Target, the bacterial quinol monooxygenase YgiN: MVKLAILAKLEAKPGKENELAELLINALPLVQQELGTVSWYALKLGPTTFGIFDTFESEESRQTHLSGKLVAALMSAADDLFEPEPSIELAEIIAFK

Starting design, a 65-residue minibinder: RERLKRELRRARREYRRAYVRIITAAHAIADETGSPEVRRAIVRLGQTFNAVMAFIQFLLDLLSQ

The two are predicted to dock like this:
Amino acid sequence: MVKLAILAKLEAKPGKENELAELLINALPLVQQELGTVSWYALKLGPTTFGIFDTFESEESRQTHLSGKLVAALMSAADDLFEPEPSIELAEIIAFK
Amino acid sequence: RERLKRELRRARREYRRAYVRIITAAHAIADETGSPEVRRAIVRLGQTFNAVMAFIQFLLDLLSQ
């Protein structure tokens, strides 16, 4: 039963929109290794704006994700592909299906 | 105010870059050794990184008021 989420927004640097999209698509195998990340969605919110929404059953699983290989790969790309400080919101899930 | 904001943003960028190098190496060590102690330390490092980043953002927000 999922209880927690992360909602992140990434703004691509000009001309890097397709490269950022490909990075997010190609990141799927890294997040698939994370048993505690229940769902993970990479979202295109607009021409230059992308989102990530993911869900967890515990704070331990959320913290493992935040220190995981996928997040490290995104941080490694931050200077090149998107504005370096993405919006990251830690959330409690109050309803789900 | 503007000079302090520039210095904080530079420090934030440098800290993020250092974190990436450390956490990447730590994951490689955990994979190679199977050490549960290293895996737990990775989580603690990530928590510390996020706390420092939140503090920097708090200061930047304060300077922008």

The site comprised a largely helical stretch of the target from Gln63 to Asp79, with Glu85 in a loop and Ile88 in a strand. Below, residues numbered 63 or higher belong to the target, and all others to the binder. All structures and binding effects, however plausible, were computed rather than measured.

Step 1 applied Arg16Ile and Gln47Asn to the starting design, which served as the current lead. Arg16, in helix 1, had rested against Met75 and Ala78 and formed salt bridges with Asp79 and Glu85; Gln47, in helix 2, had touched Gln63. Predicted binding fell far below the lead's. No reliable pose emerged, perhaps because isoleucine cannot pair with either acid.

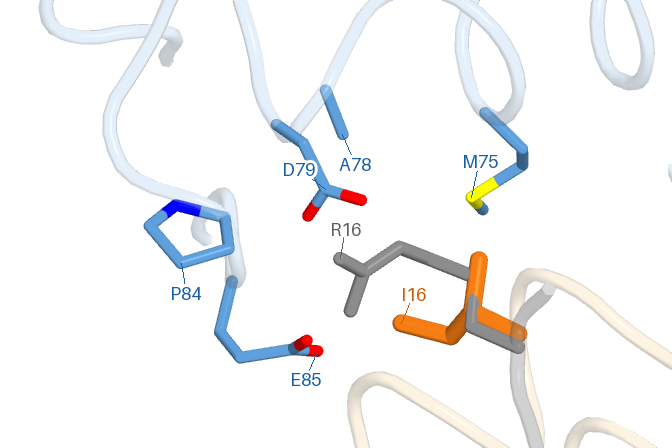
Arg16Ile overlaid on the earlier pose near Met75, Asp79 and Glu85, with the old side chain gray, the new orange and target residues blue. Dashes in these pictures mark polar contacts in a single prediction; the text counts only contacts that most of the models share.

Step 2 combined Arg16Glu and Gln47Leu with Val20Leu, whose valine had lain against Met75 and Ser76. The predicted direction of binding was sharply downward. The variant could not be placed with confidence; a negative charge facing Asp79 and Glu85 was a plausible cause.

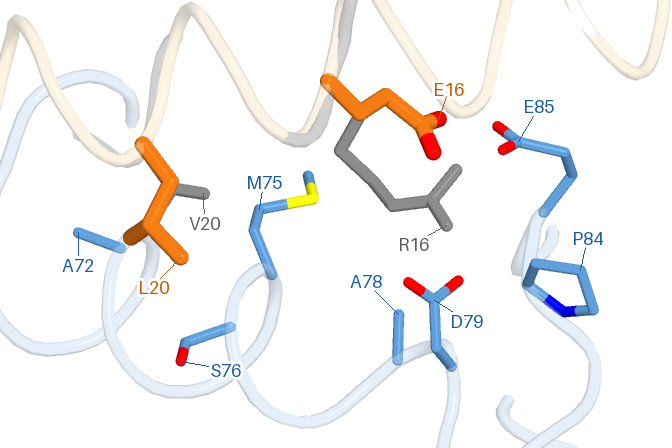
Arg16Glu and Val20Leu overlaid on the earlier pose near Met75, Ser76, Asp79 and Glu85.

Step 3 made Arg9Lys in helix 1 and Ala41Glu in helix 2, where neither residue had held a steady contact. Our model estimated essentially unchanged binding, and the edits were dropped. Both new side chains stayed clear of the target, although Val43 settled against Gln63.

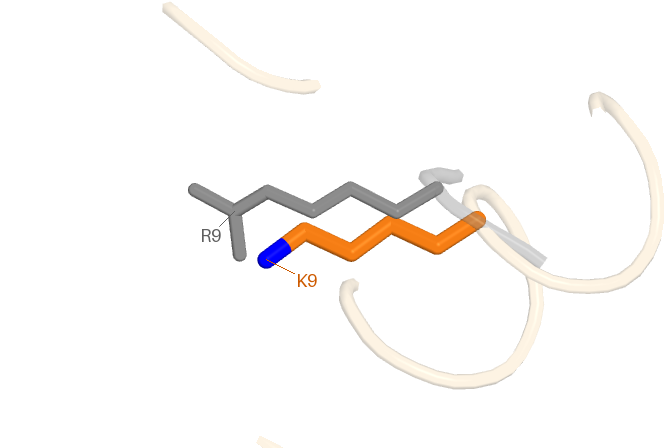
Arg9Lys, with no target residue near enough to draw.

Step 4 introduced Arg12Tyr, Arg16Tyr and Phe49Gln. Both arginines had paired with Glu85, while Phe49 had only grazed Met75. The prediction placed this variant far below the current lead. It had no dependable pose, possibly because two positive charges had left the acidic patch at once.

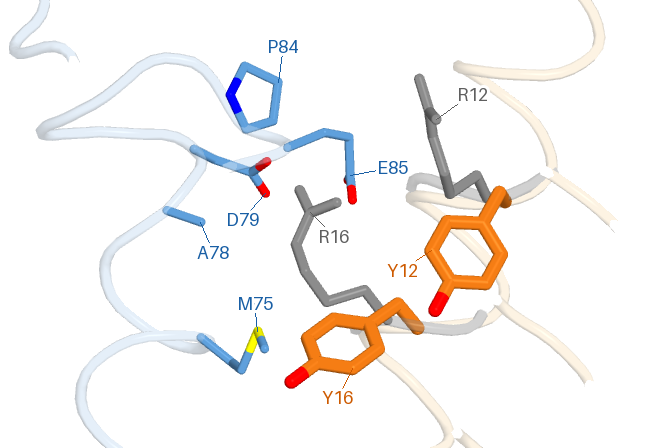
Arg12Tyr and Arg16Tyr overlaid on the earlier pose near Met75, Asp79 and Glu85.

Step 5 paired Arg12Gln, at a salt bridge to Glu85, with Asn50Phe in helix 2, where asparagine had brushed Gln63 and Leu66. Predicted binding moved upward, and this became the current lead. Phe50 packed against Leu66, Met75 and Ile88, while Gln12 still touched Glu85 and Met53 joined it. Covering that hydrophobic patch with a large ring probably outweighed the lost salt bridge, though neither edit was tested alone.

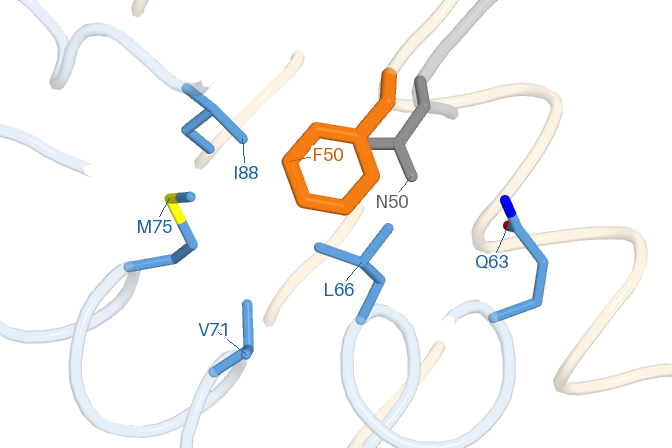
Asn50Phe among Gln63, Leu66, Val71, Met75 and Ile88.

Step 6 made His27Tyr, Phe50Met and Met53Ile, the latter two at those new contacts. His27, in helix 1, had hydrogen-bonded to the Ser67 backbone and leaned on Gly68 and Lys69. Our model estimated greatly diminished binding. With three contact residues changed and no trustworthy pose, the cause could not be assigned.

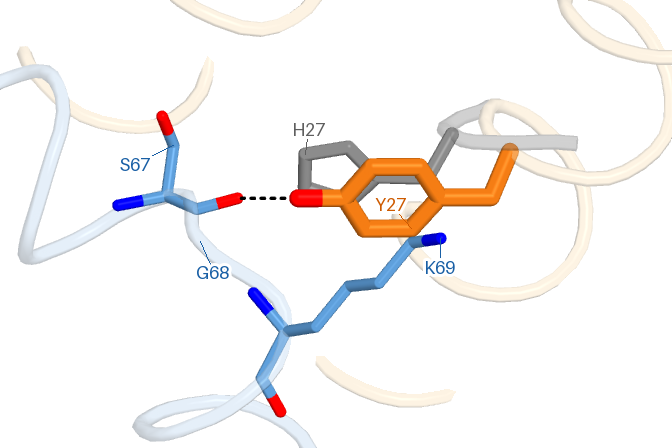
His27Tyr beside Ser67, Gly68 and Lys69.

Step 7 introduced Ala18Glu, Ile22Glu and Thr24Asn at helix 1 positions without steady target contacts. The variant ranked above the current lead in predicted binding and replaced it. Asn24 just reached Ala72, and neither glutamate engaged the target, so the contacts did not explain the gain.

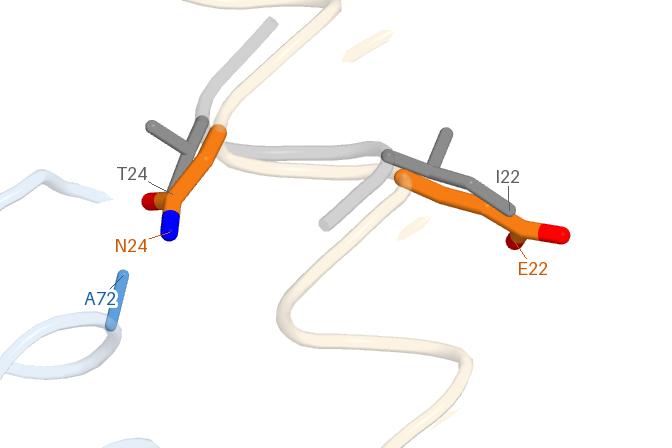
Thr24Asn and Ile22Glu, with Ala72.

Step 8 combined His27Ile, at the hydrogen bond to Ser67, with Val43Leu and Phe49Ile. Val43 had skimmed Gln63, Thr64 and Ser67; Phe49 had no steady partner. Predicted binding turned steeply downward. No convincing pose was found, and isoleucine's inability to hydrogen-bond through its side chain may have contributed.

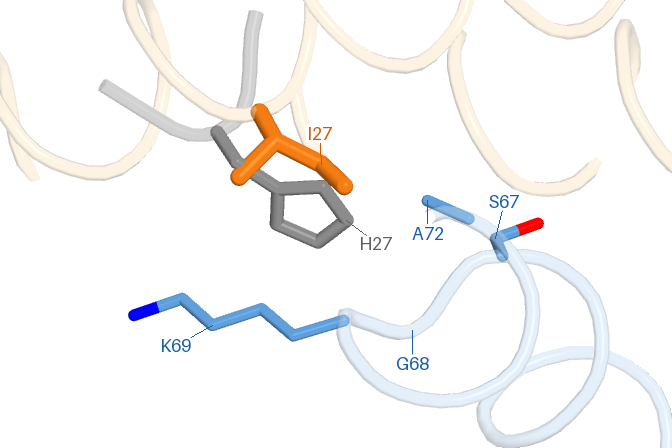
His27Ile near Ser67, Gly68, Lys69 and Ala72.

Step 9 revisited His27Tyr, beside Ser67 to Lys69, together with Asp31Gln in helix 1, where aspartate had formed a salt bridge with Lys69. Our model estimated much weaker binding. Tyr27 kept the histidine's contacts, but Gln31 found no steady partner and Ile42 left Ser67. The missing charge pair was a likely factor, although the bulkier ring may also have shifted the fit.

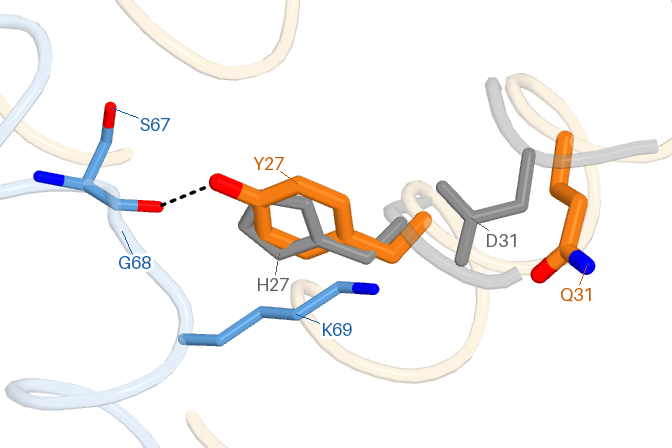
His27Tyr and Asp31Gln beside Ser67, Gly68 and Lys69.

Step 10 made Arg16Asn, at the arginine spanning Asp79 and Glu85, and Ile42Val in helix 2, where isoleucine had rested on Ser67. Predicted binding came out below the current lead's. Asn16 hydrogen-bonded to the Met75 backbone but formed no salt bridges, and Val42 scarcely reached Ser67. Gln57 gained Glu85, while Gln12, Gln47 and Phe50 each lost a contact, suggesting that the shorter side chains seated the binder less well.

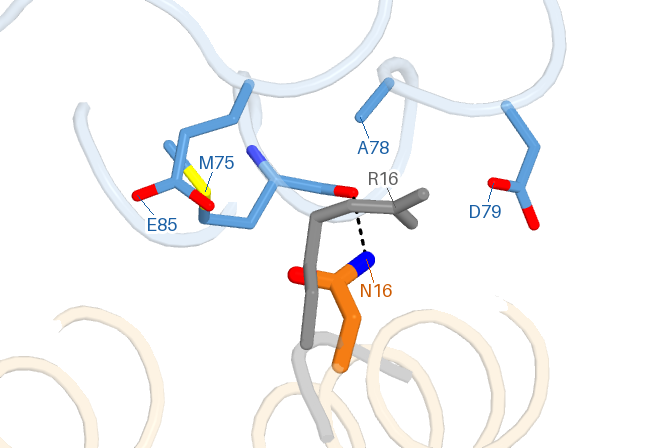
Arg16Asn near Met75, Ala78, Asp79 and Glu85.

Step 11 paired Arg17Asn with Ile23Val in helix 1. Arg17 had formed a salt bridge with Asp79, and Ile23 had lightly touched Ser67 and Ala72. Predicted binding moved in neither direction, and the lead was retained. Val23 kept those light contacts and Asn17 hydrogen-bonded to Asp79, which apparently sufficed with Arg16 still present.

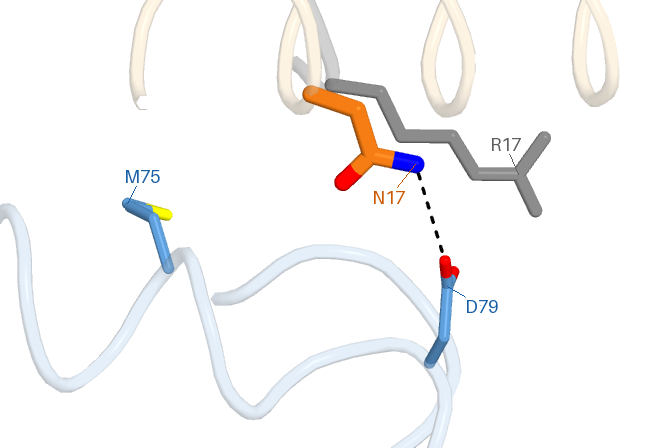
Arg17Asn near Met75 and Asp79.

Step 12 applied Arg16Trp and His27Gln, at the contacts with the acidic pair and the Ser67 backbone respectively. Our model estimated a large loss of binding. The pose was unresolved; tryptophan's bulk presumably could not replace arginine's charge, though the histidine edit may have shared responsibility.

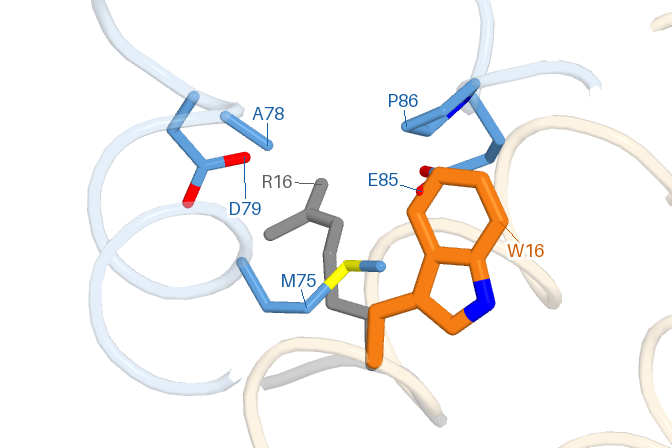
Arg16Trp overlaid on the earlier pose near Met75, Asp79, Glu85 and Pro86.

Step 13 combined Arg9Lys, Val43Ile and Met53Arg. Arg9 had lacked a steady contact, Val43 had grazed Gln63, Thr64 and Ser67, and Met53 had lain against Glu85. Predicted binding was about level with the current lead, which stayed. Lys9 and Ile43 behaved like their predecessors, while Arg53 hydrogen-bonded to the Pro86 backbone and packed on Ile88, seemingly an even trade.

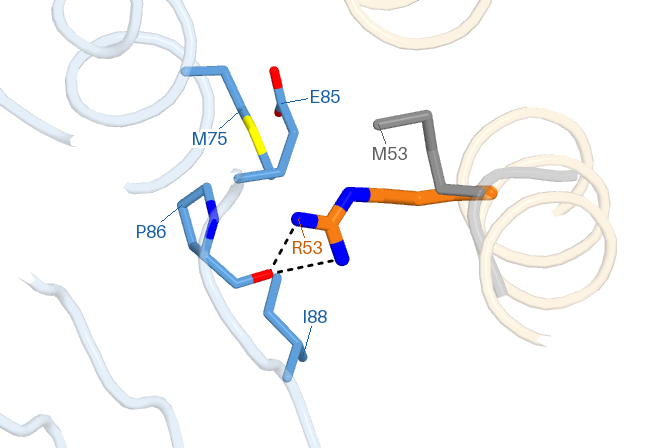
Met53Arg among Met75, Glu85, Pro86 and Ile88.

Step 14 made Arg17Gln and Asp31Ser, at the salt bridges to Asp79 and Lys69. The predicted direction was downward. Gln17 hydrogen-bonded to Asp79, but Ser31 made no steady contact. Arg13 and Phe49 gained contacts, while Arg16, Phe50 and Met53 lost some packing. Since a neutral amide at position 17 had been tolerated in step 11, losing Asp31 was the likelier cause.

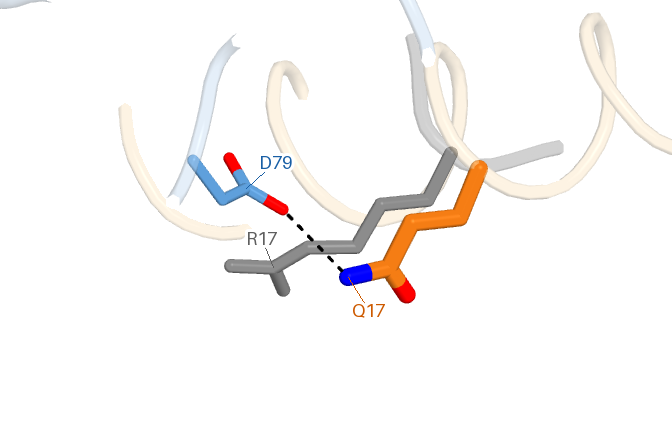
Arg17Gln beside Asp79.

Step 15 paired Gln12Glu, where glutamine had touched Glu85, with Val43Ile at the light contacts around Thr64. Our model estimated diminished binding. Ile43 kept those contacts, but Glu12 disengaged, and Arg16 lost Glu85 even as Arg9 and Gln57 picked it up. Phe49 replaced Phe50 on Met75. Repulsion between Glu12 and Glu85 was the probable explanation.

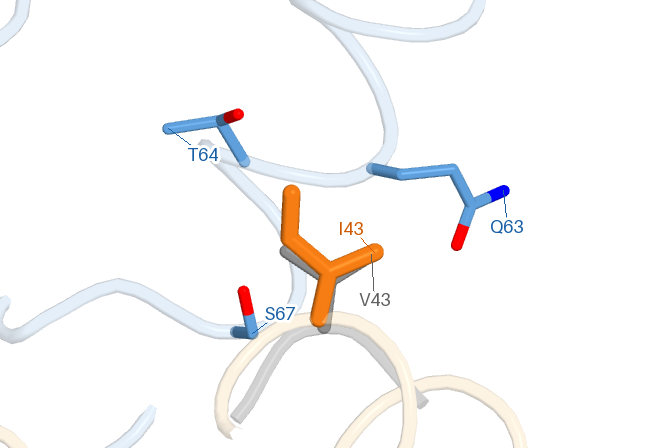
Val43Ile near Gln63, Thr64 and Ser67.

Step 16 combined Gln12Lys, again facing Glu85, with Phe50Leu, whose ring had spanned Leu66, Met75 and Ile88. The prediction placed it below the current lead. Lys12 formed a salt bridge with Glu85, but Leu50 reached only Leu66. Phe49 took up Met75, while Arg16, Gln47 and Met53 lost some packing. Leucine was probably too small for the patch.

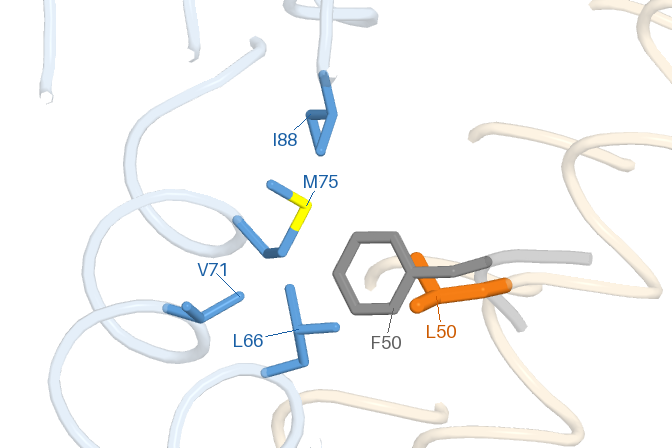
Phe50Leu among Leu66, Val71, Met75 and Ile88.

The best design was that of step 7, carrying Arg12Gln, Ala18Glu, Ile22Glu, Thr24Asn and Asn50Phe. It had a confidently modelled interface and far better predicted binding than the start.

Its sequence was: RERLKRELRRAQREYRREYVREINAAHAIADETGSPEVRRAIVRLGQTFFAVMAFIQFLLDLLSQ

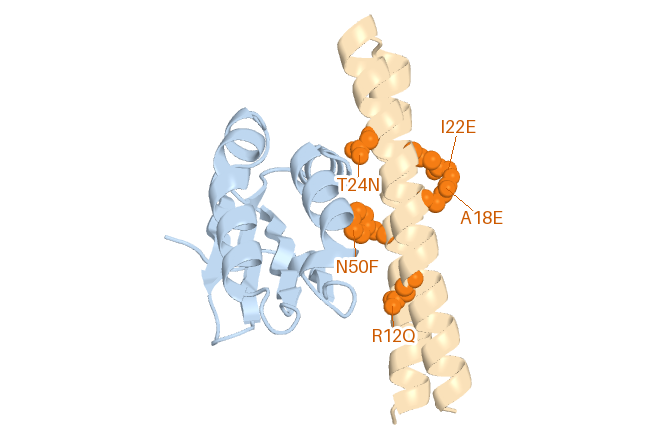
The final complex, with the target pale blue, the binder pale orange and side chains changed from the start as orange spheres.

Although edits were always tested in groups, the predictions favored three main features: a long, positive arginine at binder position 16 between the target's Asp79 and Glu85, a large aromatic at 50 over Leu66, Met75 and Ile88, and His27 with an acidic residue at 31 against Ser67 to Lys69. Val20, Ile42 and Gln47 supplied supporting packing. Position 17 accepted a neutral hydrogen-bond donor, and 53 either methionine or arginine. The predictions argued against replacing Arg16 or His27, neutralizing Asp31, shrinking Phe50, or placing an acid at 12 opposite Glu85.